# Nanobody design against the ribonuclease VapC

VapC is a bacterial ribonuclease, the toxin of VapBC toxin–antitoxin systems. The site examined here was a mostly helical surface with exposed leucines among polar and charged side chains.

Target sequence: MKYMDASALVPLIVAEPGSRLAQAWLLEDDHVVTWAWTRTEITSAIERRAREGALTRRQRRTVLDRLRSFAAGWDEVIDVLSVRARANAVLARHPLRAADAGQLGAALLVNEQLSDPLVFLCLDQRLSDAAEREGLGVADTGD

Starting nanobody (VHH): QVQLQESGGGLVQPGGSLRLSCAASGTTLEFSLVGWYRQAPGKERELVASILNDDIKLYAESVEGRFTISRDNVKNTLYLQMNSLKPEDTAMYYCRDVFRSSWGQGTQVTVSS

Modelled complex:
């Protein structure tokens, strides 16, 4: 089981830098935890690419179908108020955007139920560093 | 209900070739991360090859250059072309739909003189 941030999940939906690393992470352990807002962040990334002409109309439909198939297998944190409380706390400790704090807050909520540190996977080094300082496990992204 | 059915295994001499097939129902392989795993007697199950989209393929180091993964989206079928087979390729081969956490029942490949 691992927590996957939107930046770790997008490469499994569209081909981009990091797709091979994200694929390797998922192939190692396919039990994905994320949170309720993550799917909206991914949808935003897909729709932006479509508006910019990076996806044809057919490609956009395929990528959205891939998101639907993938998201059907995730475990999602849905306790928004508990996530918000933790997101606010991490914002006081780390220079994060609100969306990143939501991801980290959700992961910390899940981690409280575990005896070993939850692994937090993302492609953003600043968010990864914050996750590690909060006591989560992280992966080596090759830096 | 996701169902994955492997076929194409068998007995083959070293240096020979086989083509494995995995027919899928209850899932659309085009929209998933799919792959082949194998388990030799007394060993852990290991990844052989995976495909995400048409362009993102991964291979185990031990099979790279000899095996080719492919997918037919019309037939909803995953393939593994295995060339230059060696005795160490002897294993039960499993199809996996990773996004759906689903496994096939496996097909036996035996490479022996």
């Amino acid at each position: 089981m691992k927590y996957m941030d939107a930046s770790a999940l997008v490469p499994l939906i569209v081909a981009e830098p990091g797709s091979r690393l994200a694929q390797a992470w998922l192939l190692e352990d396919d039990h994905v935890v994320t949170w309720a807002w993550t799917r909206t962040e991914i949808t935003s990334a897909i729709e932006r690419r479509a508006r910019e002409g990076a996806l044809t109309r057919r490609q956009r439909r395929t990528v959205l179908d891939r998101l639907r198939s993938f998201a059907a297998g995730w475990d999602e944190v849905i306790d928004v108020l508990s996530v918000r409380a933790r997101a606010n706390a991490v914002l006081a400790r780390h220079p994060l955007r609100a969306a990143d704090a939501g991801q980290l807050g959700a992961a910390l909520l899940v981690n409280e139920q575990l005896s070993d540190p939850l692994v937090f996977l993302c492609l953003d080094q600043r968010l990864s560093d914050a996750a590690e300082r909060e006591g989560l496990g992280v992966a080596d992204t090759g830096d | 209900q996701v169902q994955l059915q492997e076929s194409g295994g068998g007995l083959v001499q070293p240096g020979g070739s086989l083509r494995l097939s995995c027919a899928a129902s209850g899932t659309t392989l085009e929209f998933s991360l799919v792959g082949w795993y194998r388990q030799a007697p007394g060993k852990e199950r290991e990844l052989v090859a995976s495909i995400l989209n048409d362009d993102i393929k991964l291979y185990a180091e031990s099979v790279e250059g000899r095996f080719t993964i492919s997918r037919d989206n019309v037939k909803n079928t995953l393939y593994l072309q295995m060339n230059s087979l060696k005795p160490e390729d002897t294993a039960m081969y499993y199809c996996r739909d990773v996004f759906r956490s689903s496994w096939g029942q496996g097909t036996q490949v035996t490479v022996s003189s």

Residues are numbered sequentially along each chain, without an antibody numbering scheme. All structures and binding effects described here were computed rather than measured.

In the starting model, the nanobody's CDR1 lay against target T62, D65 and R66, CDR2 reached the stretch from target L12 to L27, and CDR3 met target L26, D30 and F70. Mutations were made in the nanobody, and each variant was compared with the reference, the best design up to that point.

## CDR2 and CDR1 against the target helices

S50R was predicted to be strongly deleterious. The serine had hydrogen-bonded to target Q23 and packed against target L27. The arginine variant could not be placed on the target with confidence, so its contacts are unknown, but a long, charged side chain probably had no room there.

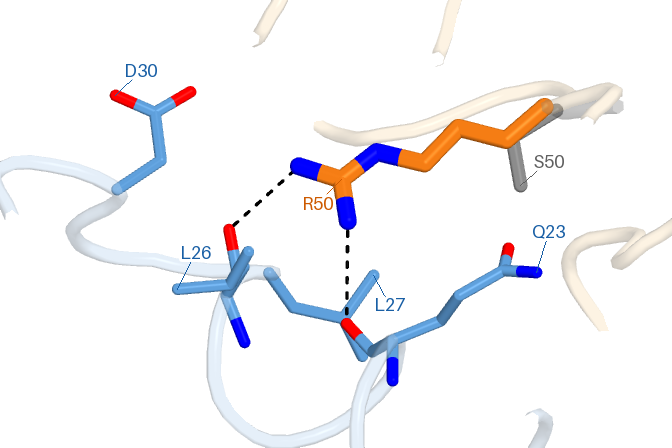
S50R near target Q23, L26, L27 and D30, with the old side chain in gray, the new one in orange and target residues in blue. In every panel, a dashed line is a polar contact in that particular model; the discussion ignores those that don't recur across predictions.

With L52F, computed binding went down. Leucine had touched only target L12, whereas phenylalanine also reached target A15, Q23 and R66. However, binder S50 lost its hydrogen bond to Q23, and binder F31 and L33 lost some packing. The ring may have made its extra contacts by crowding its neighbours.

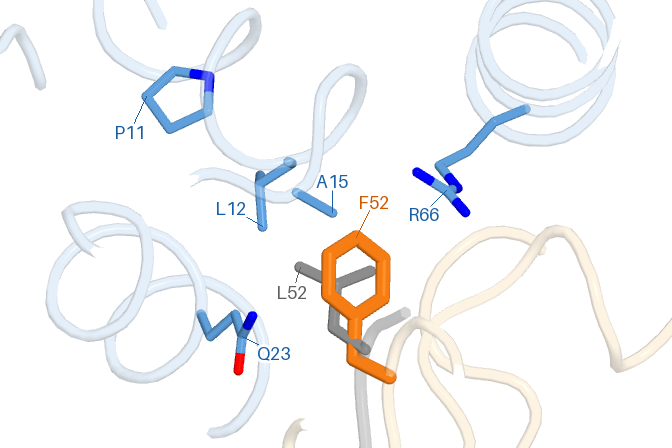
L52F with target L12, A15, Q23 and R66.

The predicted effect of F31L was positive, and this variant became the reference. Phenylalanine had rested on target T62, D65 and R66, and leucine kept only the last two. The contacts alone did not explain the gain, though a smaller, flexible side chain may fit this polar surface more easily.

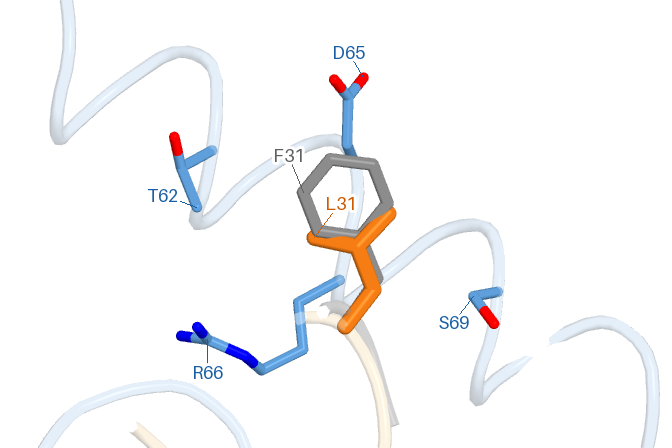
F31L beside target T62, D65, R66 and S69.

I56V was predicted to be neutral and was not kept. The shorter valine stayed against target S19 but no longer reached target A15, and binder N53 lost its hydrogen bond to target R66. Neither contact appeared essential.

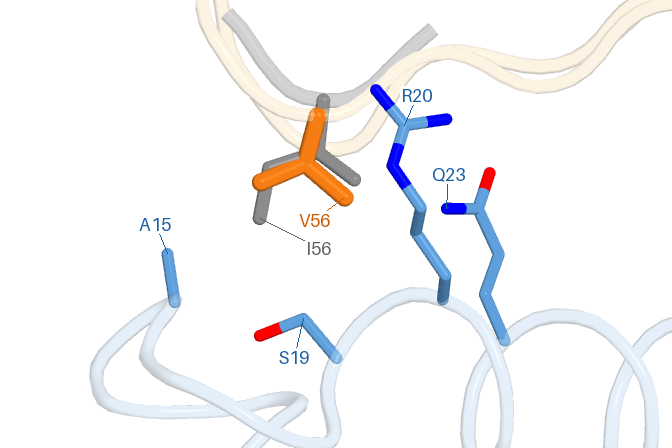
I56V and target A15, S19, R20 and Q23.

S50W made the modelled interaction much weaker. Tryptophan packed against target Q23, L26 and L27, but the serine's hydrogen bond was gone. Binder L33 also lost both target leucines, and binder Y37 lost its hydrogen bond to the L27 backbone. The bulky ring apparently displaced residues that already covered this patch well.

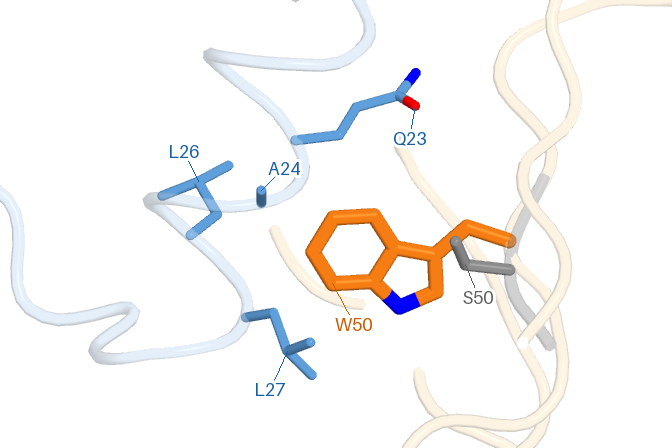
S50W with target Q23, A24, L26 and L27.

## The rim of the site and the surface around target L27 and D30

K57E left computed binding about level, and lysine was retained. Both residues hydrogen-bonded to target R20 through their own backbone, which probably explains why reversing the side-chain charge mattered so little.

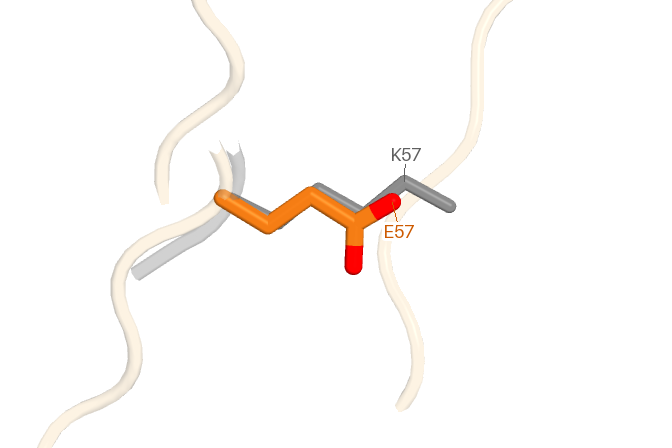
K57E, with no target residue close enough to be drawn.

The predicted effect of E30L was negligible, so the reference stood. The binder's glutamate had only grazed target R66, while leucine made a backbone hydrogen bond to it. That bond needs no particular side chain and had also been present in the starting model.

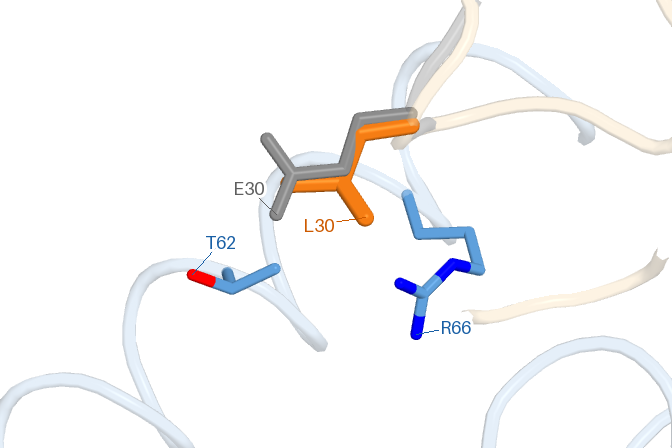
E30L near target T62 and R66.

R96I was predicted to weaken binding. The arginine had formed a salt bridge with target D30 and a hydrogen bond to the backbone of target L27. Isoleucine, shorter and uncharged, could supply neither and had no lasting contact with the target. The bond from binder N53 to target R66 also disappeared. This part of the site seemed to favor a long, positively charged hydrogen-bond donor.

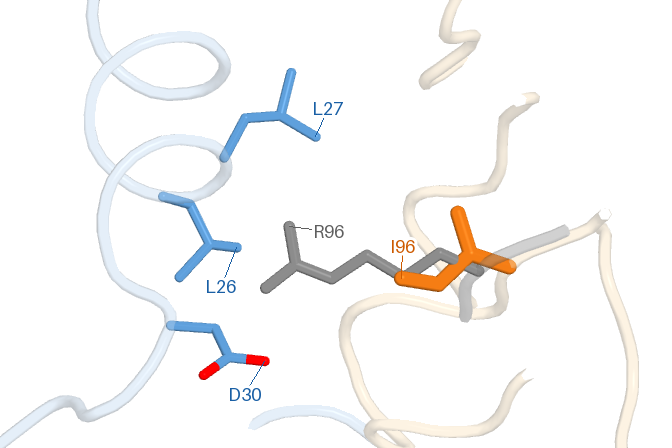
R96I with target L26, L27 and D30.

For L33Y, the modelled interaction was about as strong as before, and leucine stayed. Tyrosine preserved the packing on target Q23 and L27 and added a hydrogen bond to Q23, but gave up target L26. Binder S50 lost its contacts and binder Y37 its hydrogen bond, while binder L52 and F99 gained packing. The gains and losses seem to have cancelled.

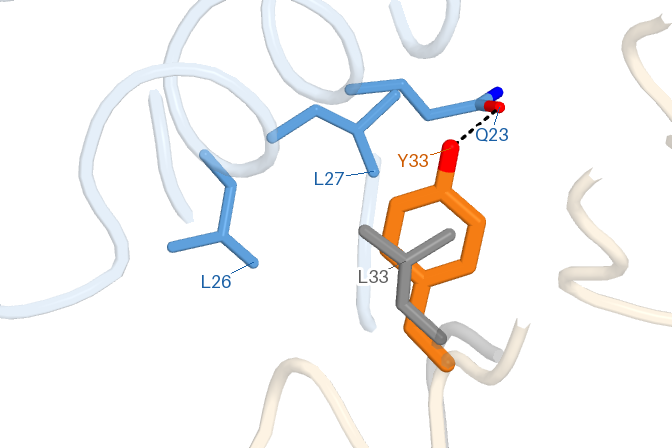
L33Y against target Q23, L26 and L27.

S101Y had a neutral predicted effect and was not carried forward. Serine had hydrogen-bonded to target D30. Tyrosine packed against target D30 and G73 and bonded to their backbones, but binder R96 lost its bond to the target L27 backbone. The wider footprint brought no net computed benefit.

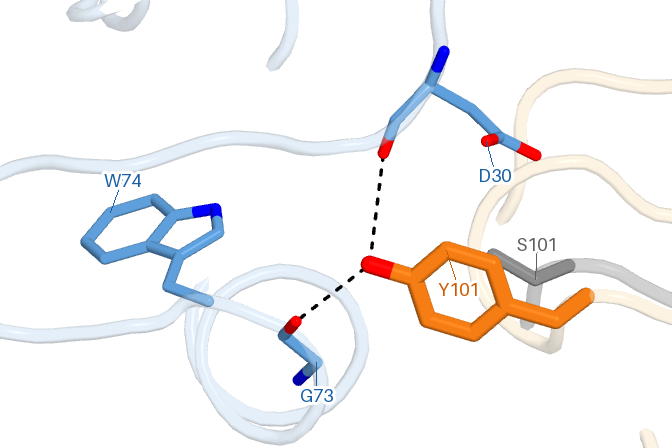
S101Y beside target D30, G73 and W74.

## The CDR2 loop and neighbouring CDR1 positions

N53V was predicted to strengthen binding, and it joined F31L in the reference. Asparagine had hydrogen-bonded to target R66, whereas valine packed against target I13, A15 and R66. Nearby, binder L52, D54 and I56 picked up contacts with target Q23, A15 and R20, respectively, although a few others were lost, including the bond from binder R96 to target L27. A compact nonpolar side chain probably suited this largely hydrophobic corner better than an amide, which is costly to strip of water.

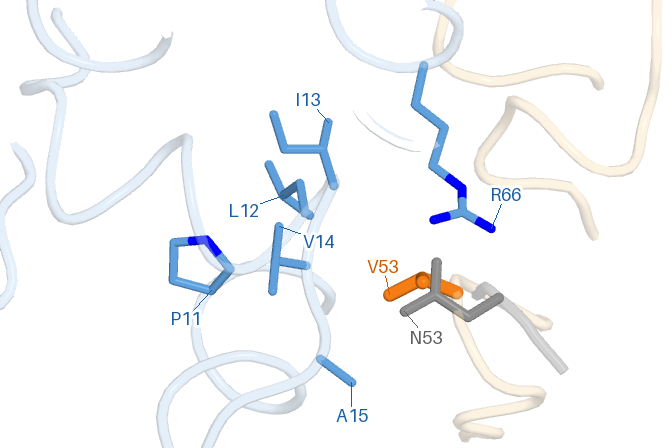
N53V with target L12, I13, V14, A15 and R66.

Computed binding fell sharply with L33T. Threonine touched and hydrogen-bonded to target Q23 but lacked the leucine's contacts with target L26 and L27. Binder L52 and L58 lost packing as well. Since tyrosine had been tolerated and still reached L27, the position appeared to need enough nonpolar bulk to cover that leucine.

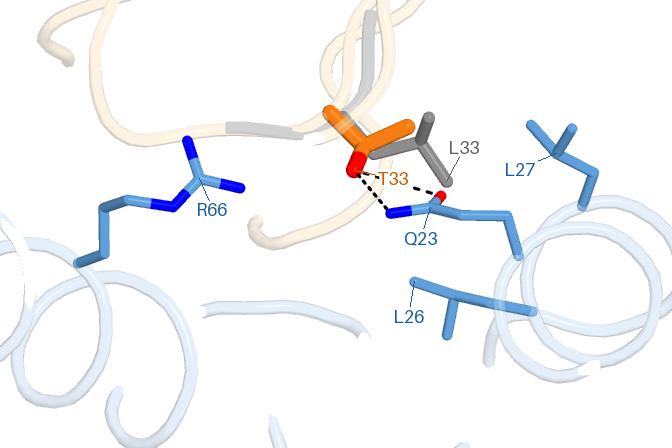
L33T near target Q23, L26, L27 and R66.

S50N had a strongly negative predicted effect. Although polar like serine, asparagine failed to reproduce the hydrogen bond to target Q23 and only brushed Q23 and L27. Binder L33, L47 and I56 also lost contacts. Together with the arginine and tryptophan variants, this suggested a tight space in which even a modest enlargement disturbs the surrounding packing.

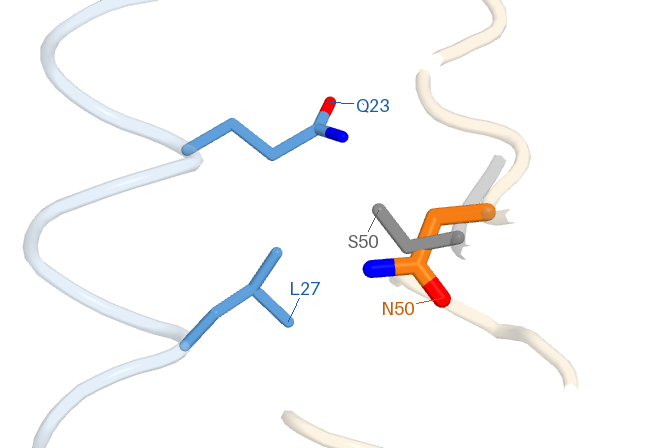
S50N with target Q23 and L27.

L52G was predicted to be beneficial and was added to the reference. Leucine had packed against target L12 and Q23, whereas glycine made almost no contact. Binder V53 took over the contact with L12, and binder I56 gained a backbone hydrogen bond to Q23 while losing target A15. Removing the side chain may have let the loop settle closer, consistent with the predicted penalty for the larger phenylalanine.

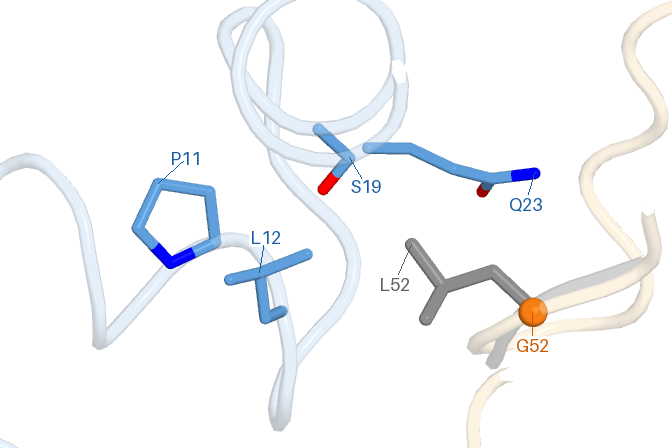
L52G and target P11, L12, S19 and Q23.

With D54E, computed binding hardly moved, and aspartate was retained. Both acids rested against target A15, so the extra methylene offered nothing new.

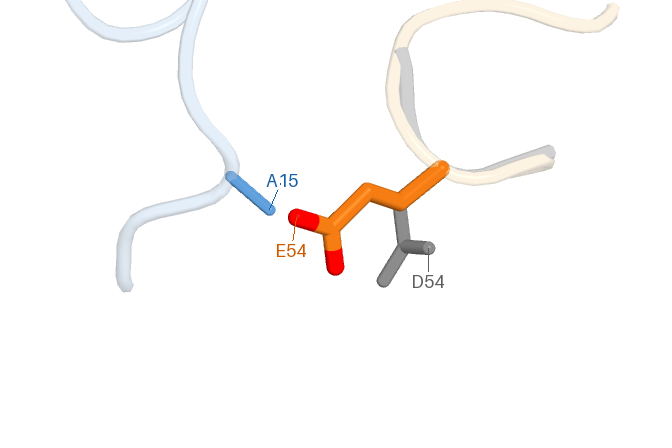
D54E beside target A15.

E30Q was predicted to be neutral and was not adopted. Like the glutamate, glutamine had only marginal contact with target R66. As with leucine at this position, removing the negative charge had no apparent cost.

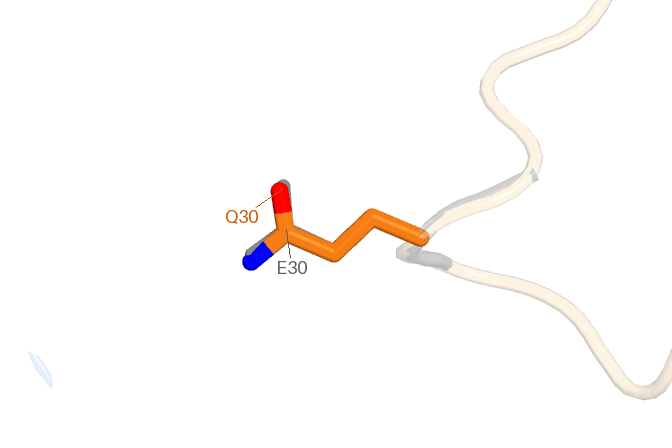
E30Q, with no target residue near enough to be shown.

## The resulting complex

The best design combined F31L, N53V and L52G. Its predicted binding was much stronger than that of the starting nanobody, and its interface was modelled with confidence.

Final sequence: QVQLQESGGGLVQPGGSLRLSCAASGTTLELSLVGWYRQAPGKERELVASIGVDDIKLYAESVEGRFTISRDNVKNTLYLQMNSLKPEDTAMYYCRDVFRSSWGQGTQVTVSS

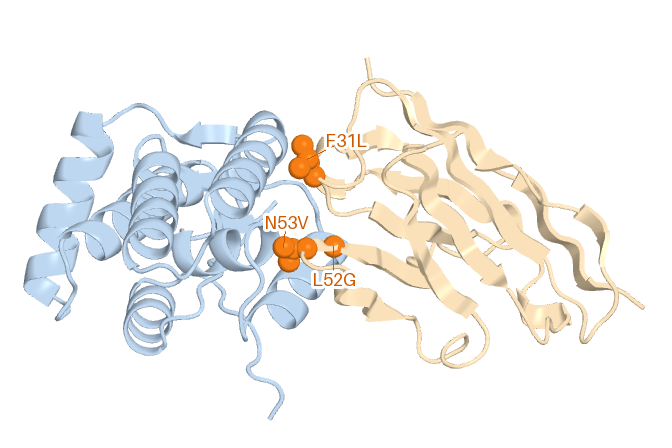
The whole final complex, with the target in pale blue, the binder in pale orange and side chains that differ from the start as orange spheres.

## What this target wants from a binder

The predictions favored a well-covered patch at target Q23, L26 and L27. Binder position 50 did best as a small serine bonded to Q23, and position 33 needed a sizeable hydrophobic side chain, with leucine and tyrosine performing alike. Binder R96 supplied the positive charge opposite target D30. Binder L47, L58, V98 and F99 provided further packing but were never varied.

In CDR2, the models preferred glycine at 52 and nonpolar valine at 53, which ended up against target L12, I13, V14, A15 and R66. In CDR1, they preferred leucine to phenylalanine at 31. Binder positions 30, 54, 56, 57 and 101 tolerated the substitutions tried.

The predictions argued against enlarging position 50, placing an aromatic ring at 52, shortening 33 to a polar residue or giving up the salt bridge at 96. Bulky side chains that added contacts of their own tended to cost their neighbours others, and computed binding depended more on how the loops fitted as a whole.